Engineer: What is the target, and where does the binder sit?

Analyst: It is an unannotated Actinomycetes protein, possibly just one domain of it. A 73-residue minibinder lies against its strands and neighbouring loops. All structures and binding effects here are computed, not measured.

Engineer: The target sequence is: MAGMRRTAILGVVLLGALSGCGSLPEKSPPAGVDALVVPTPSPDPADFVADPDGNDWFPLDGEPGEVDGIAAVAVATGSTTDWYAEDTSGNVWWLGRDGEWQAGVDGALAGLAMPAQPRVGDGWRRALADGVVDEVATVIALDDETGLLSVEVVSAIDPDLDRVEVYADGDGLVEP

The starting binder, our first reference, is: MFRRDRDVAVLIVIDPDGNLYRLLGFGEDEEEAEEIYEEFEEIAERIKEENPNATIRINVYDSPFYLPGRYRR

In silico complex, binder last:
Amino acid sequence: MAGMRRTAILGVVLLGALSGCGSLPEKSPPAGVDALVVPTPSPDPADFVADPDGNDWFPLDGEPGEVDGIAAVAVATGSTTDWYAEDTSGNVWWLGRDGEWQAGVDGALAGLAMPAQPRVGDGWRRALADGVVDEVATVIALDDETGLLSVEVVSAIDPDLDRVEVYADGDGLVEP
Amino acid sequence: MFRRDRDVAVLIVIDPDGNLYRLLGFGEDEEEAEEIYEEFEEIAERIKEENPNATIRINVYDSPFYLPGRYRR
Repeated sequence: MAGMRRTAILGVVLLGALSGCGSLPEKSPPAGVDALVVPTPSPDPADFVADPDGNDWFPLDGEPGEVDGIAAVAVATGSTTDWYAEDTSGNVWWLGRDGEWQAGVDGALAGLAMPAQPRVGDGWRRALADGVVDEVATVIALDDETGLLSVEVVSAIDPDLDRVEVYADGDGLVEP
Repeated sequence: MFRRDRDVAVLIVIDPDGNLYRLLGFGEDEEEAEEIYEEFEEIAERIKEENPNATIRINVYDSPFYLPGRYRR
């Protein structure tokens, strides 16, 4: 049987607030990176750098291009091509996937691929395109000694796509 | 580090308008993680009653950094 440890640490918690009432508390606003970046069909080009390189957790290596006036990088992975941009705070945005969706087309919303300085408990919306993609990300672990970052990705449209992605500082995604 | 095997429970709520709500719980062992999971299930049931169109997901991970064959801790 598992040994017993005395320390339990809870992150953001609502657990003790539910006693005695017939209704749940009002929904909290988004926390962490969600409060800094709101998914949008039309990101403002003025918020983005002209020569995107990505950040340490999501370096961009691909073909330069443009999405709706925003300088972007087309990154090919196998048979898919994704478009990313870098905002002036160093966050990497996901603007679309060739043949599937693009921010601003049919109401699709872009969000973040990776914030510049992720912390455990941070969360963000990656993208929302009705019937195509609806993903949220949450940082569940960060190990300073190994330089590894674990991100849970949840798909609202296909639970079989729920996964943990692992990123390495300076290398980006190392376990899709 | 002595916390290499910590378990993490994550409750995610996604409403149709794109708002996100999350809770994280950290257990020192599997028993603590199961207790947190059960609490998250109770919270999720109440949220679903109030928000029937929301997507709610609860997942538990026992080794979020394990990468066999590529990286070692």

In the first step, how do binder mutations L23V, E32A and N59T affect binding?

Analyst: Predicted binding falls sharply, and no reliable pose emerges. In the reference, binder N59 hydrogen-bonds to target E152, while L23 and E32 contribute little contact. The shorter threonine may not reach E152, but the three mutations cannot be separated.

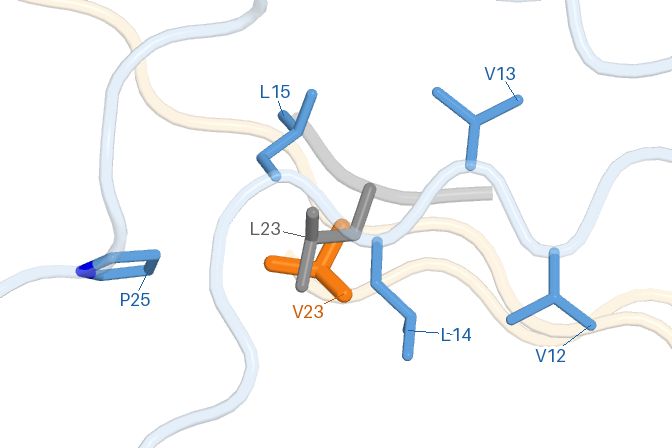
Binder L23V near target L14, L15 and P25, with the old side chain gray, the new one orange and target residues blue. The close-ups each come from a single predicted structure, whose polar contacts are dashed; the text goes by what most predictions agree on, which may be fewer bonds.

Engineer: What's the verdict on Y61L with R70I?

Analyst: Unfavorable: much weaker predicted binding, with no dependable placement. Binder Y61 rests on target I140, E152 and V164 and hydrogen-bonds to E152, while R70 bonds to the backbone of target V174. Neither replacement side chain can hydrogen-bond, which may explain the loss.

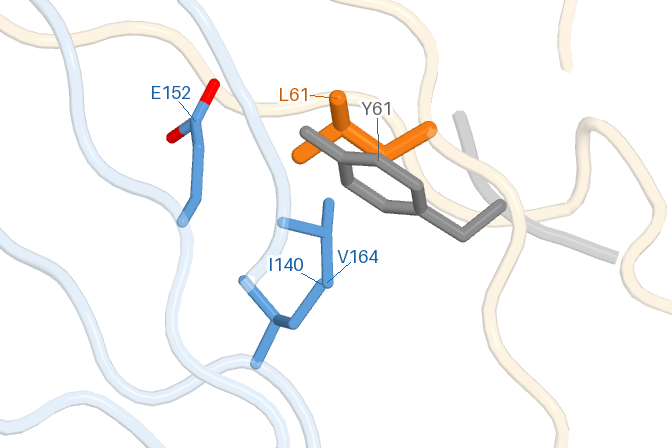
Y61L beside target I140, E152 and V164.

Engineer: Can the L23M, G25R, E32Q variant out-bind the reference?

Analyst: No, it is predicted to fall short. Binder M23 reaches target P25, but R25 and Q32 find no lasting partner. The pose shifts, and although binder N19 meets target K27, binder D15 loses its salt bridge to that lysine and binder E50 leaves target L24.

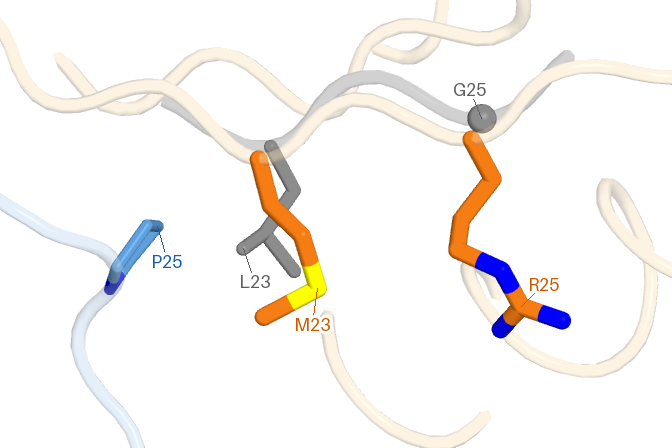
L23M and G25R near target P25, with the old binder overlaid on the new pose.

Engineer: Would P64A, R70V and R73K strengthen the grip?

Analyst: No, the modelled grip weakens greatly. Binder P64 lies against target I140 and A141, with a backbone hydrogen bond to S150. Alanine keeps none of this, V70 loses the bond to target V174, and K73 holds nothing. The binder also moves, giving up contacts with target K27, R125 and A156.

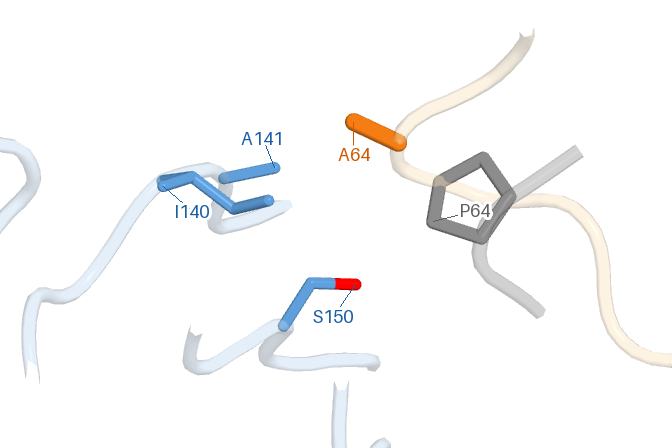
P64A beside target I140, A141 and S150.

Engineer: Is M1K, Y61F, F65Y likely to gain or lose affinity?

Analyst: It is expected to lose a great deal, and its pose is uncertain. Binder position 61 loses the hydroxyl suited to bonding target E152, while 65 gains one beside the largely nonpolar target A141, L142 and L148. Either could hurt. Binder M1 has no regular contact to lose.

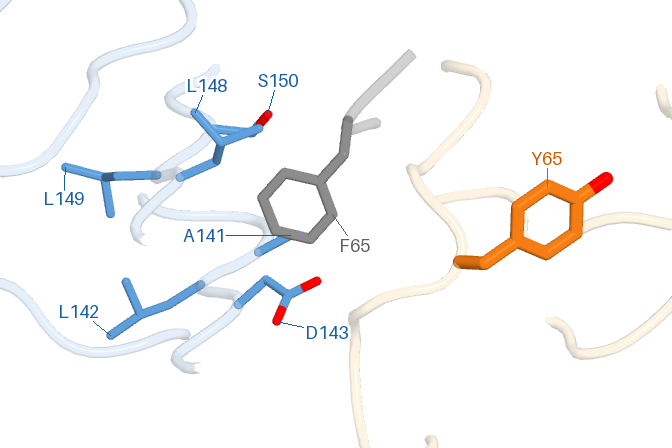
F65Y overlaid on the earlier pose, near target A141, L142, D143 and L148.

Engineer: Do R22Q, E28R and R57Y undermine what the reference does well?

Analyst: Yes, severely in the prediction, which finds no convincing pose. Binder R57 forms a salt bridge with target D162, something tyrosine cannot do. Binder R22 hydrogen-bonds to target T138, and binder E28 lies against target R5, where an arginine could be repelled. Any of these may matter.

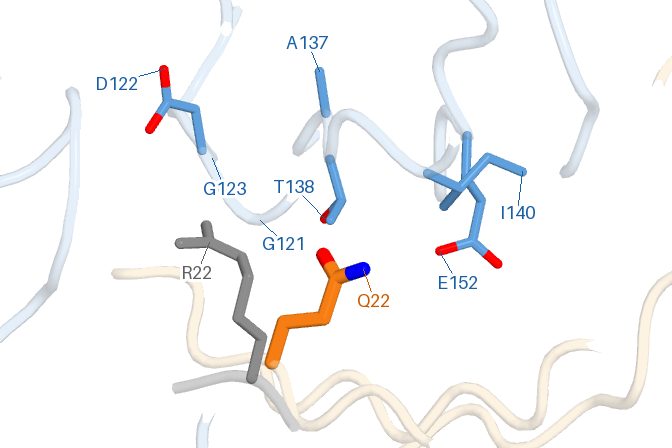
R22Q overlaid on the earlier pose, near target G121, G123 and T138.

Engineer: How is binding affected by L20F, Y21F and R22N?

Analyst: It becomes more favourable in the prediction, making this the new reference. On the binder's second strand, L20 touches target V136, whereas F20 also covers G123, W124 and R125. Binder N22 keeps a hydrogen bond to target T138 and adds one to the backbone of G121. The broad ring and compact amide plausibly fit these strands better. That comes despite F21 losing the tyrosine's contact with target S28, and a shift that costs the salt bridge to target K27.

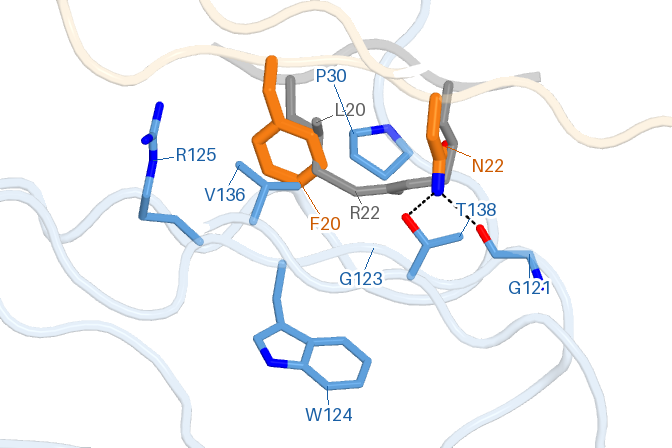
L20F and R22N among target G121, G123, W124, R125, V136 and T138.

Engineer: What's the verdict on F20M with N59D?

Analyst: Unfavorable: far weaker computed binding, with no trustworthy pose. Methionine lacks the flat face that binder F20 presents around target W124. Aspartate puts a negative charge where binder N59 bonds to the acidic target E152. Both are plausible causes.

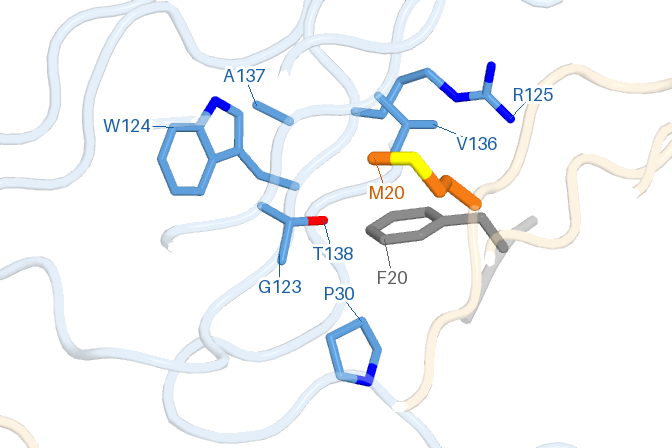
F20M overlaid on the earlier pose, near target G123, W124, R125 and V136.

Engineer: Can I12A, L24A, F65L out-bind the reference?

Analyst: No, it is predicted to fall far short and cannot be placed reliably. Each mutation shrinks a hydrophobic contact: binder I12 on target V136 and V154, binder L24 on target G121, T138 and I140, and binder F65 around target L142 and L148. Together they probably bury too little surface.

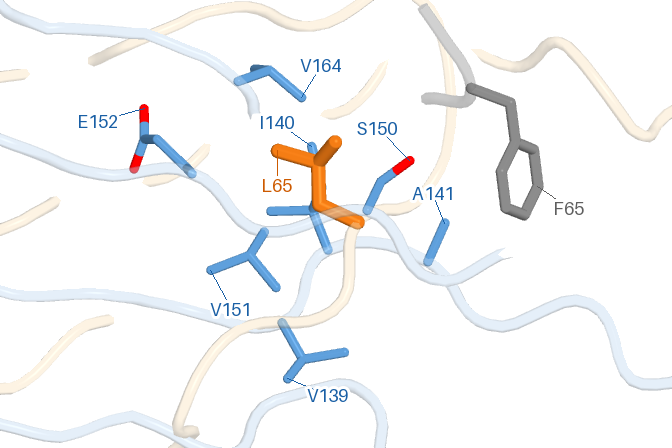
F65L overlaid on the earlier pose, near target I140, A141, S150 and V164.

Engineer: Would N19S and L23M strengthen the grip?

Analyst: Yes, the predicted grip strengthens, and both carry into the new reference. The local contacts explain little: binder position 19 loses a faint touch on target R125, and M23 only grazes target L10 and L14. The pose adjusts, bringing binder F65 against target L149 and S150. L23M also appears in an earlier, poorer variant, so its company seems to matter.

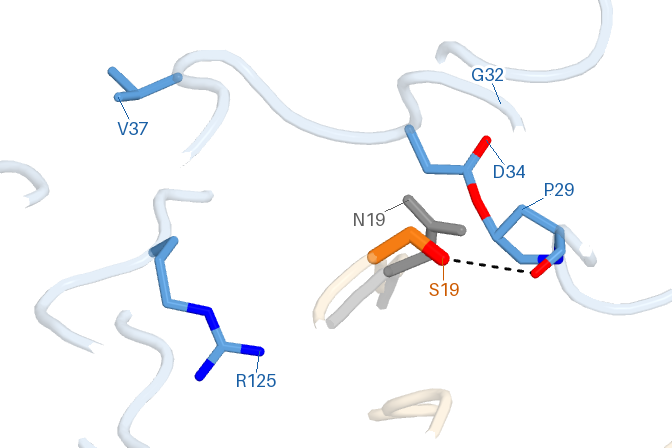
N19S near target P29, G32, D34 and R125.

Engineer: Is L24R, F40K, P64L likely to gain or lose affinity?

Analyst: A heavy loss is predicted, with no settled pose. Arginine brings charge to where binder L24 meets the uncharged target G121 and T138, and leucine removes the rigid proline beside target I140. Binder F40 has no stable target contact, though a lysine there might disturb the binder's own packing.

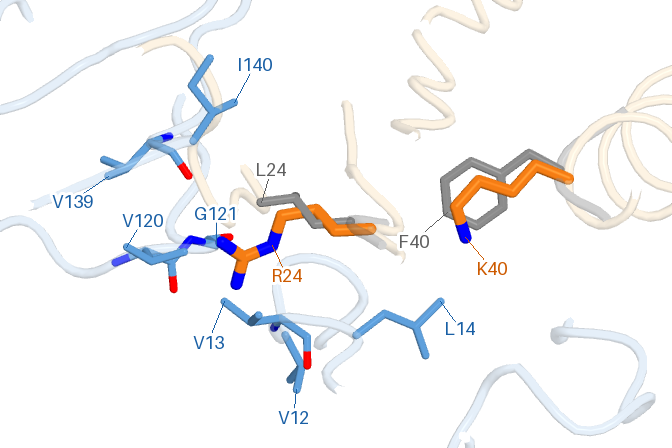
L24R and F40K overlaid on the earlier pose, near target V12, L14, G121 and I140.

Engineer: Do Y37F, I47V and N59R undermine the reference?

Analyst: No, they are predicted to build on it, and this variant becomes the reference. Binder position 59 trades a hydrogen bond to target E152 for a salt bridge with D162. A long, positive side chain suits this acidic patch, though the credit may be shared: as the pose shifts, binder V47 meets target L24 and binder M23 settles on target P25. Binder position 37 has no persistent contact before or after.

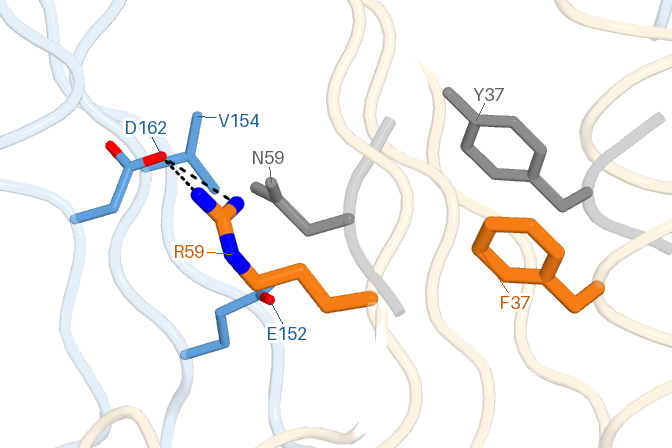
N59R and Y37F, with target E152, V154 and D162.

Engineer: How do I12V, P64N and F65G affect binding?

Analyst: Computed binding drops steeply, and the binder adopts a different pose. Binder V12 still touches target V154, but N64 and G65 lose the loop's hold on target I140 through D143, L148 and S150. Removing the whole F65 side chain is a likely contributor.

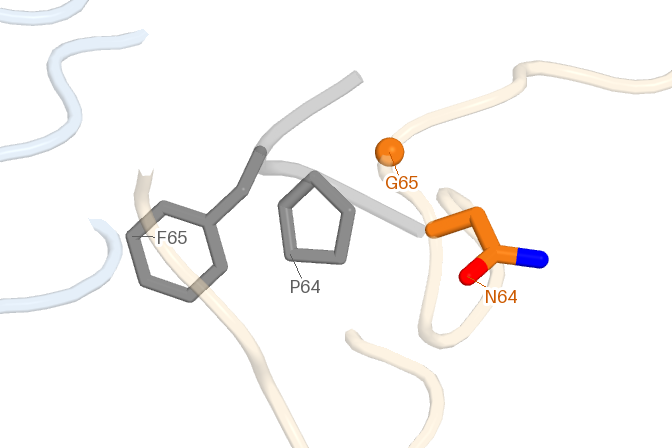
F65G and P64N, with the old binder overlaid on the new pose and no target residue close enough to draw.

Engineer: What's the verdict on F21Y, E32I and E39Q?

Analyst: Unfavorable: much weaker predicted binding, in a shifted pose. In this reference binder F21 lies against target P25 and K27, and tyrosine keeps only K27. On the binder's helix, I32 loses the glutamate's contact with target L10, and Q39 a marginal one with target L15. These small losses do not readily explain so large a drop.

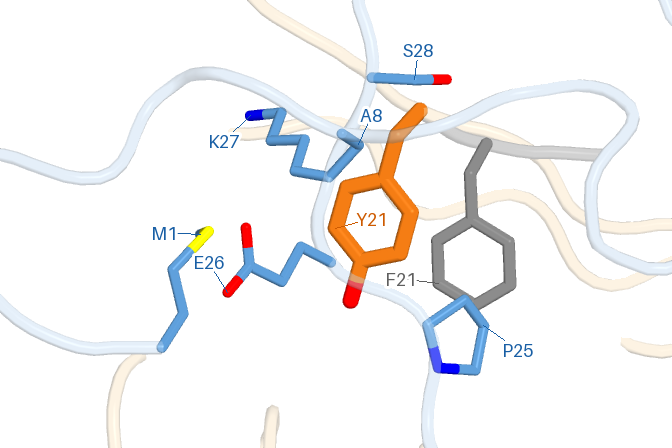
F21Y near target P25, E26, K27 and S28.

Engineer: Can V8F, G25S, I36K out-bind the reference?

Analyst: No, the model puts it far behind, without a credible pose. Binder V8 and I36 only brush target I140 and V12 respectively, and G25 has no steady partner, so the contacts say little. Added bulk or charge might disrupt the binder's fold.

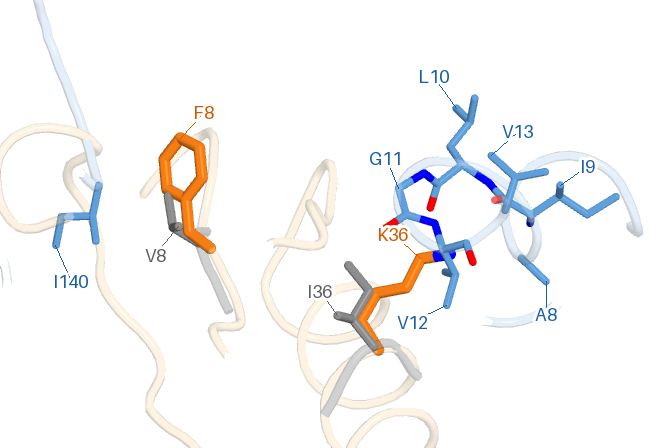
I36K and V8F overlaid on the earlier pose, near target L10, V12 and I140.

Engineer: Would F20N, N51I and L67V strengthen the grip?

Analyst: No, the predicted grip is far weaker and the placement unreliable. Binder F20 now pairs backbones with target S28 as well as covering G123, W124, R125 and V136. A small polar asparagine is unlikely to replace that surface. Binder N51 and L67 only skim the target, so F20N is the leading suspect, though unproven.

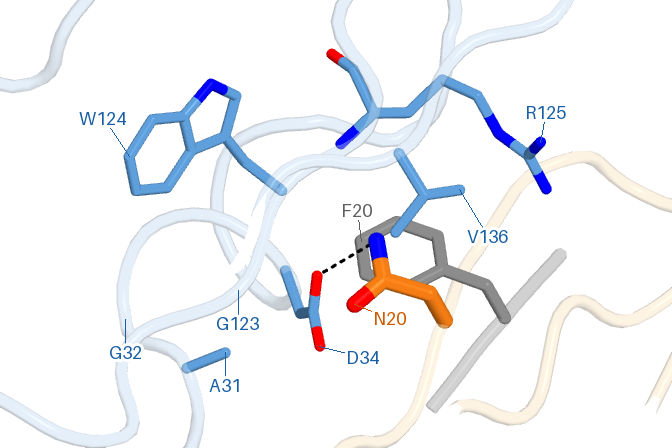
F20N near target G123, W124, R125 and V136.

Engineer: Is F2Y with P64N likely to gain or lose affinity?

Analyst: Likely neither: predicted affinity holds, and the reference stays. Binder Y2 just reaches target D143, and N64 loses the proline's contacts. As the pose shifts, binder Y66 takes over target I140 and A141, while binder F65 moves from target A141, L142 and D143 to V164. The aromatics apparently compensate, which suggests that F65G matters more than P64N in their shared step.

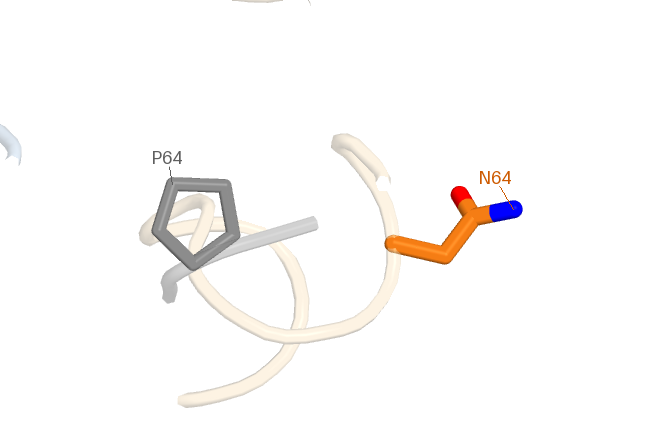
P64N, with the old binder overlaid on the new pose and no target residue close enough to draw.

Engineer: Which design comes out best overall?

Analyst: The one carrying N19S, L20F, Y21F, R22N, L23M, Y37F, I47V and N59R. It is predicted to bind far better than the start, with a confidently modelled interface. Its sequence is: MFRRDRDVAVLIVIDPDGSFFNMLGFGEDEEEAEEIFEEFEEIAERVKEENPNATIRIRVYDSPFYLPGRYRR

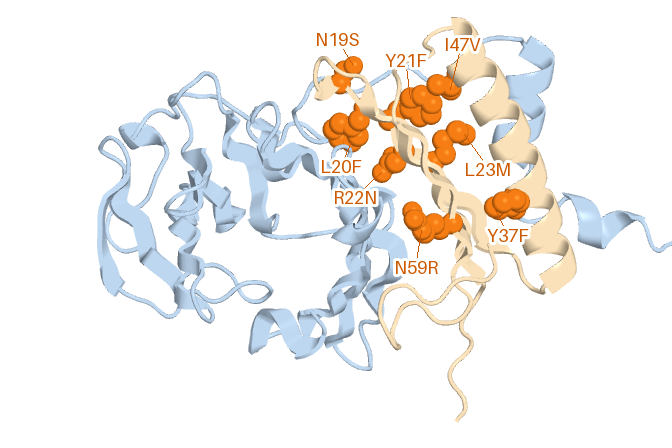
The final complex, with the target pale blue, the binder pale orange and side chains that differ from the start as orange spheres.

Engineer: So what does this target want from a binder?

Analyst: The predictions favor an aromatic ring at binder position 20, over target G123 through R125 and V136, and a compact hydrogen-bonding side chain at 22, for target G121 and T138. Nonpolar binder residues at 21 and 23 cover target P25, and others at 12 and 24 meet target V154 and G121.

They also favor arginines at binder 57 and 59 facing target D162, a tyrosine at 61 bonding to target E152, and a phenylalanine at 65 near target L142 and L148. Binder P64 can be replaced when the neighbouring aromatics take over.

Since the mutations come in groups, the warnings are inferences: avoid shrinking the hydrophobic anchors, removing the hydroxyl at binder 61, putting charge into nonpolar contacts, or pointing an acid at target E152 and D162.